# Mutating a minibinder against Condensin complex subunit 1

The target was Condensin complex subunit 1 from Aculeata, possibly a single domain of it.

Target sequence: MESENNLNNLKENIEKKQSIEENKEKEEIIAIKRVINYLRHCLEFATELEIAIPMTEKLLFSTTATDAIESCTLLGIASKFGIVGSAIAIRDALFQVFHRDQSVRNNIAVVYKDLYLNKNENQKSKRQKALTCMRSLIDLLKELQPGQSQALTQLILIWYNNNDIDNEMLQVLWETFQ

Starting binder: MSDEEYEELPEKAREERRKLKELFAELAKMNNGGDPEKRRRLLKEIIRVASDIYDLVKEPAPFDPEIVRIFRR

All complexes were modeled, and every binding outcome was a prediction rather than a measurement.

## Trial 1: L43I, Y54D, L56E

All three mutations fell in binder helix 2. L43 had touched target L59 and E70, Y54 had rested against target K80 and F81, and the L56 backbone had hydrogen-bonded to target Y38. The variant ranked far worse and was dropped. It could not be placed reliably on the target. Acidic side chains beside aromatic target residues may have been costly, but no mutation could be blamed individually.

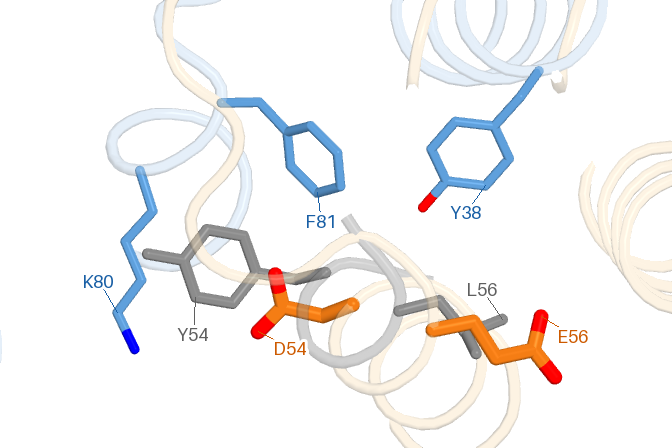
Y54D and L56E laid onto the earlier pose near target Y38, K80 and F81, with old side chains gray, new ones orange and target residues blue. Only one of the repeated predictions is pictured each time, with dashes for its possible hydrogen bonds; the description keeps to bonds found in a majority of the models.

## Trial 2: R17N

In binder helix 1, R17 had lain against target E44 and F45, forming a salt bridge with E44. The mutation was predicted to be deleterious and was not kept. N17 touched only F45, while binder V57 gained target F81. The short, neutral amide could not replace the charge pair, which probably explained the loss.

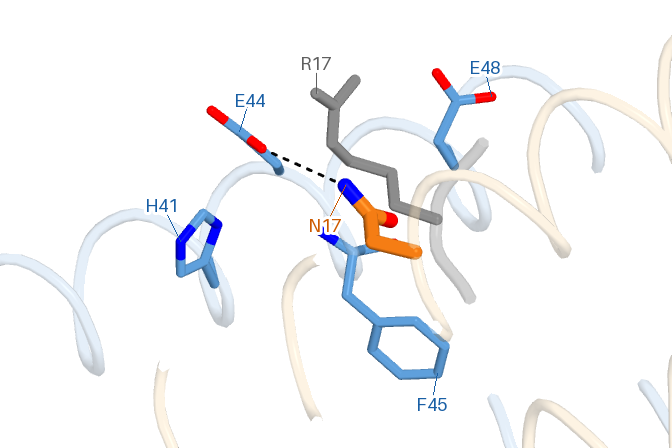
R17N with target H41, E44, F45 and E48.

## Trial 3: R17Q, N32K, F63K

Binder R17, the partner of target E44, was changed along with two loop residues: N32 had grazed target L59, and F63 had no persistent contact. This variant underperformed in silico and was discarded. Q17 touched target E44 and F45 and hydrogen-bonded to E44, while neither lysine engaged steadily. A neutral hydrogen bond may have been a poor substitute for the salt bridge, although the loop mutations could have contributed.

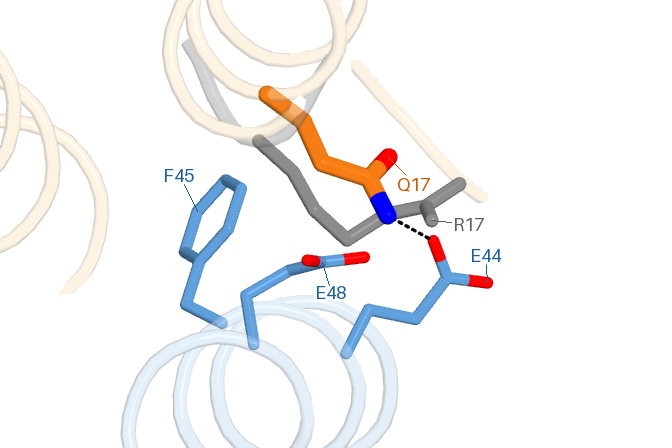
R17Q with target E44, F45 and E48.

## Trial 4: Y54M

Y54, in binder helix 2, had contacted target K80 and F81. The mutant was expected to be a stronger binder and became the working design. M54 kept those neighbors and added target F45 and I77, suggesting that a flexible, nonpolar chain fitted this hydrophobic patch better than a rigid ring. Elsewhere, binder A28 reached target M55, and binder R40 lost its salt bridge to target E70.

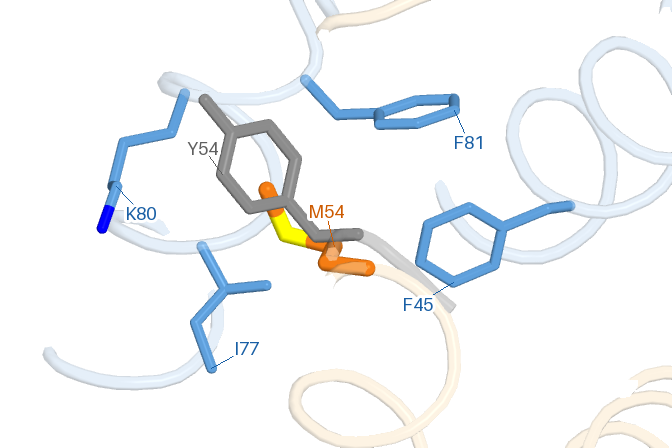
Y54M with target F45, I77, K80 and F81.

## Trial 5: V57I

Further along binder helix 2, V57 had leaned on target Y38. Isoleucine was predicted to be neutral, so valine stayed. I57 additionally reached target C42, F45 and F81, but binder L9 lost target Y38 and binder M54 lost target K80. The extra bulk seemed to redistribute the packing without improving it.

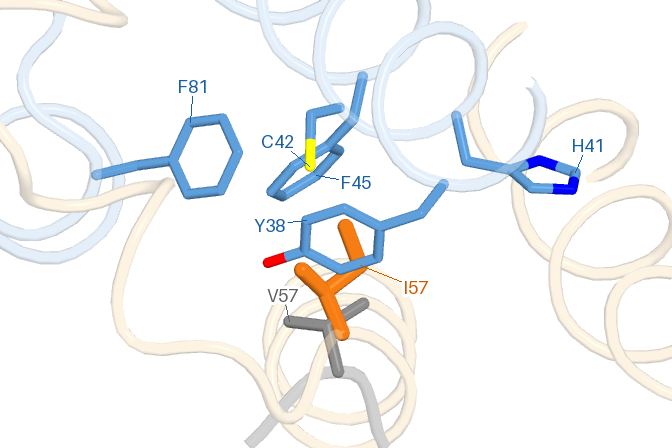
V57I with target Y38, H41, C42, F45 and F81.

## Trial 6: L9N

L9, in binder helix 1, had sat against target Y38 and H41. The mutant was expected to be a far weaker binder and was rejected. No dependable binding arrangement emerged. Leucine had probably provided nonpolar cover for those rings, or support for the binder's own fold, that a polar amide could not.

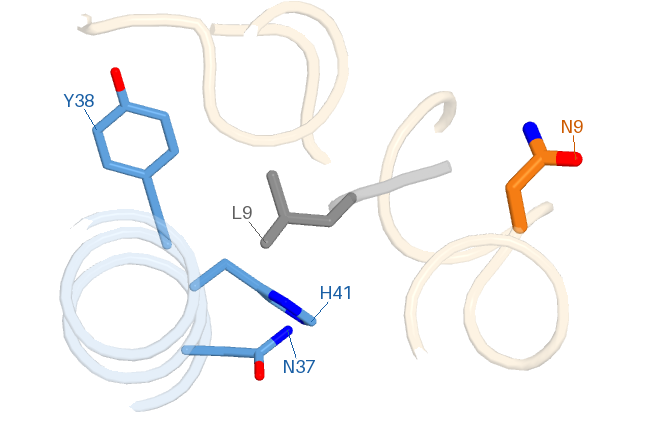
L9N laid onto the earlier pose near target N37, Y38 and H41.

## Trial 7: R14I, R17N, P60M

In binder helix 1, R14 and R17 had both hydrogen-bonded to target H41, and R17 had also touched F45 and paired with E44. P60, at the end of helix 2, had only brushed target Y38. The combination outperformed the working design in silico and replaced it.

The pose shifted. I14 lay against target H41, N17 against E44, and M60 against N37, Y38 and H41. Binder A13, A61 and P62 gained target H41, Y38 and V35, respectively, while binder L9 lost Y38 and binder F24 lost L49. Because R17N alone had ranked worse, nonpolar packing around H41 plausibly outweighed the missing salt bridge, though the contributions of I14 and M60 were not separated.

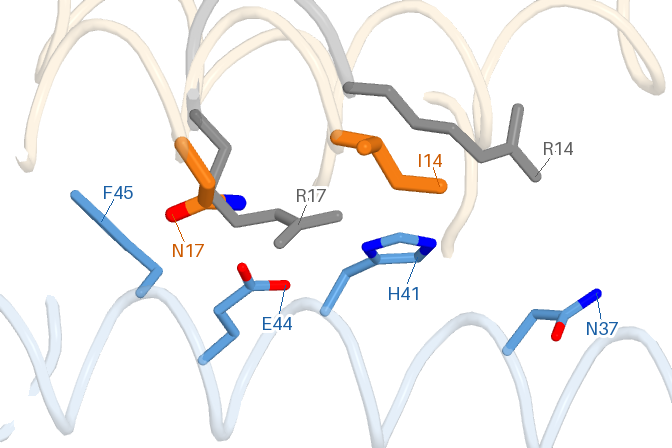
R17N and R14I with target N37, H41, E44 and F45.

## Trial 8: E7W

E7, in binder helix 1, had formed a salt bridge with target R34. The tryptophan variant ranked about the same and was not retained. W7 settled against target K33 and N37. Binder Y6 gained hydrogen bonds to target N37 and the R34 backbone, binder P10 met N37, and binder M60 lost target Y38. The gains apparently just offset the losses.

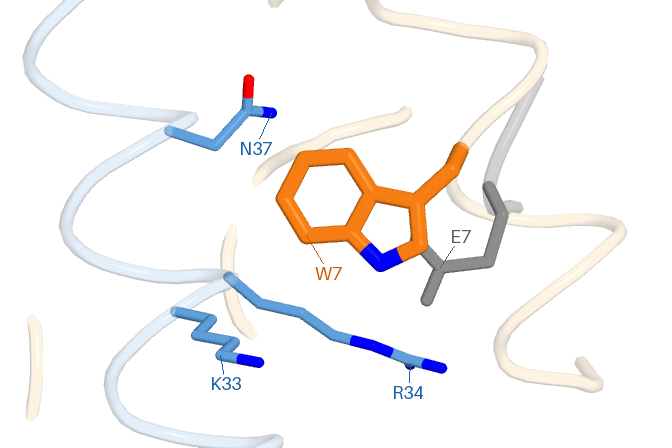
E7W with target K33, R34 and N37.

## Trial 9: R72D

R72, in binder helix 3, had made only glancing contact with target G82. Reversing its charge was predicted to be neutral, and the working design stood. D72 remained equally peripheral, so charge there probably mattered little.

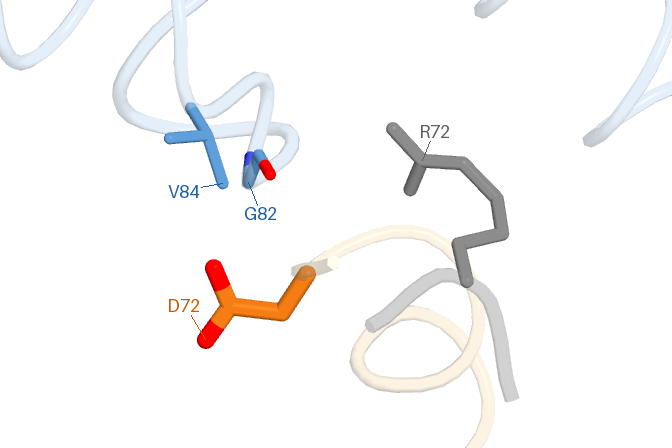
R72D near target G82 and V84, with the old binder laid onto the new pose.

## Trial 10: A13V, N31A, N32D

Binder A13, in helix 1, had touched target H41. In the following loop, N31 had no lasting contact and N32 had skimmed target L59. The ranking hardly moved, and the mutations were set aside. V13 still met H41, A31 reached target M55, and D32 made no steady contact. Binder F24 lost M55, so one nonpolar contact may simply have replaced another.

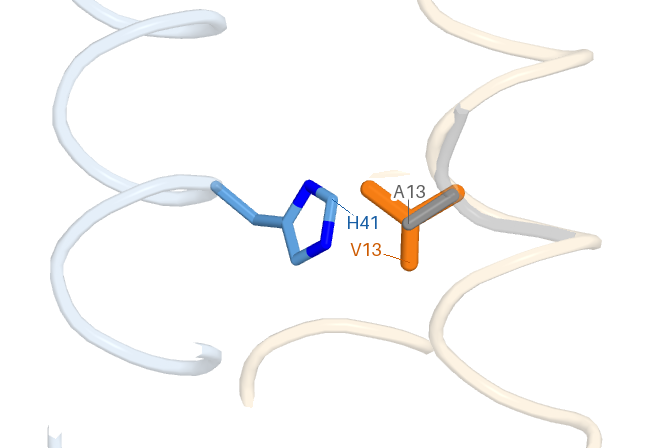
A13V with target H41.

## Trial 11: L43V, F63S, R72L

Binder L43, in helix 2, had contacted target L59 and E70, loop residue F63 had by now come to rest on target V35, and R72 in helix 3 had grazed target G82. Together the mutations were predicted to be strongly deleterious, and none was kept. The modeled placement was too uncertain to assign contacts. Lost hydrophobic bulk at 43 or 63 was a plausible cause. As in trial 1, L43 had become a β-branched residue, which suits helices less well, but neither trial isolated that change.

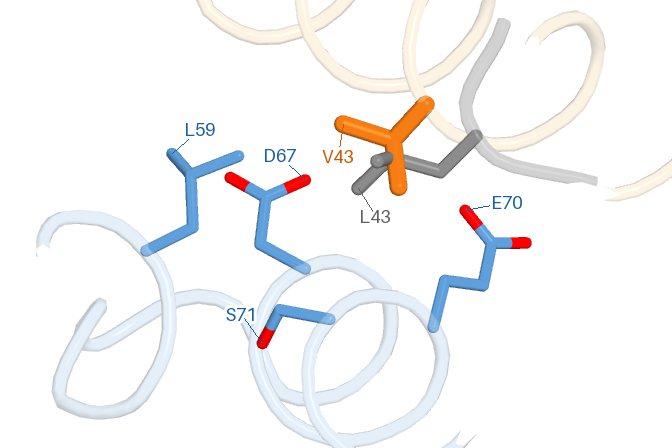
L43V with target L59, D67, E70 and S71.

## Trial 12: K21Q, F24V, S51Y

In binder helix 1, K21 had touched target E48, and F24 had spanned target E48, A52, M55 and L74. S51, in helix 2, had lightly met target I77. The variant was expected to be a weaker binder and was dropped.

Q21 kept E48 and Y51 lay against I77, but V24 reached only target I51 and A52. Binder L20 and A50 gained target E48 and I77, whereas binder L27 lost L59, M54 lost I77, and D3 lost a salt bridge to target R34. Valine probably underfilled the ring's hydrophobic site, although the other mutations might have shared responsibility.

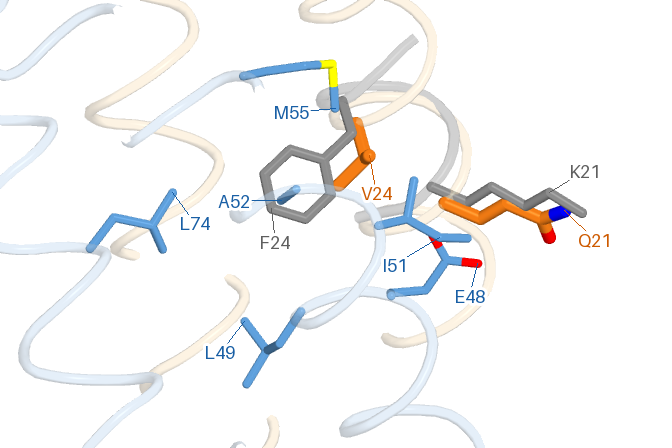
F24V and K21Q with target E48, L49, I51, A52, M55 and L74.

## Trial 13: A50S

A50, in binder helix 2, had sat beside target F45. Serine made no appreciable difference in silico, and alanine remained. S50 kept the same contact, suggesting that the site tolerated a small hydroxyl group without rewarding it.

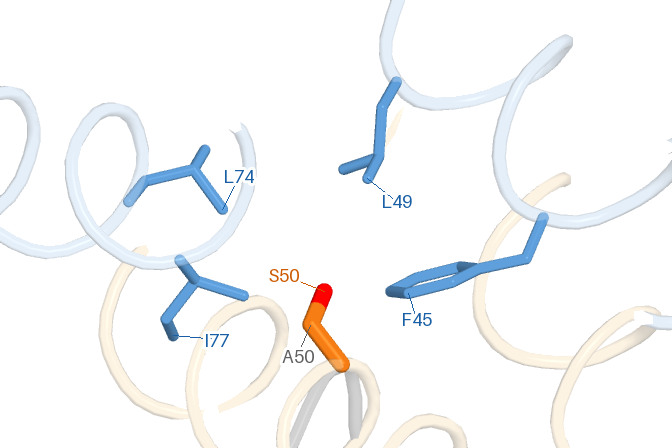
A50S with target F45, L49, L74 and I77.

## Trial 14: P10S

P10, in binder helix 1, had only skirted target N37 and H41. The mutation was predicted to be beneficial and entered the working design. S10 hydrogen-bonded to both residues. Binder M1 and Y6 gained hydrogen bonds with target R34, and Y6 also with N37. Binder E7 lost its R34 salt bridge, and binder V57 and M60 lost target Y38. Serine probably helped by offering a hydroxyl to this polar surface, and removing proline may have let the helix settle.

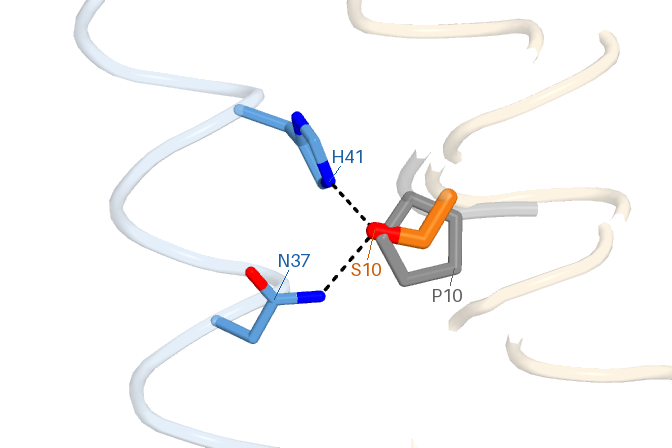
P10S with target N37 and H41.

## Trial 15: M60K

M60, at the end of binder helix 2, had rested on target H41. The lysine variant ranked worse, so methionine was retained. K60 found no stable partner and the pose shifted. Binder D3 moved against target A31 and R34, and binder Y6 against target V35, while the hydrogen bonds from M1 and Y6 disappeared. A charged tip probably suited the H41 ring less well than methionine had.

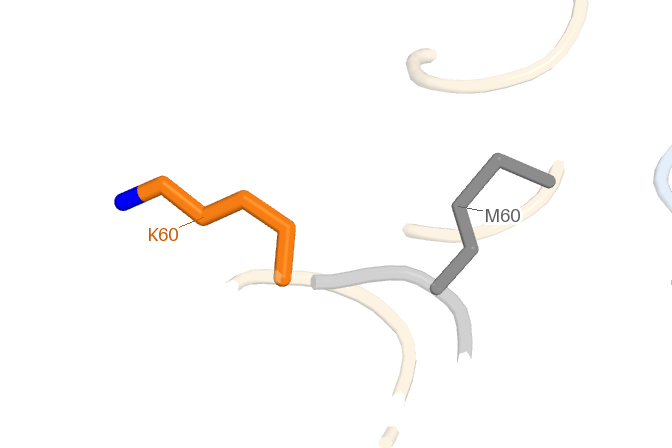
M60K, with the old binder laid onto the new pose and no target residue close enough to draw.

## The final design

The best design came from trial 14 and carried P10S, R14I, R17N, Y54M and P60M. It ranked far better than the start, with a confidently predicted interface.

Final binder: MSDEEYEELSEKAIEENRKLKELFAELAKMNNGGDPEKRRRLLKEIIRVASDIMDLVKEMAPFDPEIVRIFRR

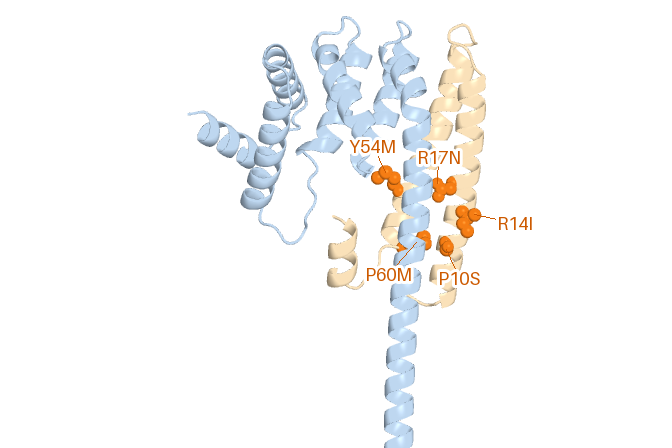
The final complex, with the target pale blue, the binder pale orange and side chains that differ from the start as orange spheres.

## What this target wants from a binder

The predictions favored broad nonpolar coverage of the target's helices. Flexible methionine at binder position 54 suited target F45, I77 and F81. Binder F24 covered target L49, A52, M55 and L74, with L27, L43, I46 and I47 extending the surface toward target L59 and I77. Variants that shrank F24 or replaced L43 ranked worse, though always alongside other mutations.

Around target H41, the models preferred nonpolar binder residues, with I14 and M60 arriving together, and a small hydrogen-bonding serine at position 10 for target N37 and H41. Binder D3, R39 and K44 paired with target R34, D67 and E70 in the final model, but were never varied. Arginine at binder position 17 was preferred in the original pose and could be given up when I14 and M60 came in.

The predictions argued against asparagine at binder position 9, lysine at 60 and, less certainly, acidic residues at 54 and 56. Extra bulk at 7 or 57, a hydroxyl at 50 and charge reversal at 72 brought no predicted gain.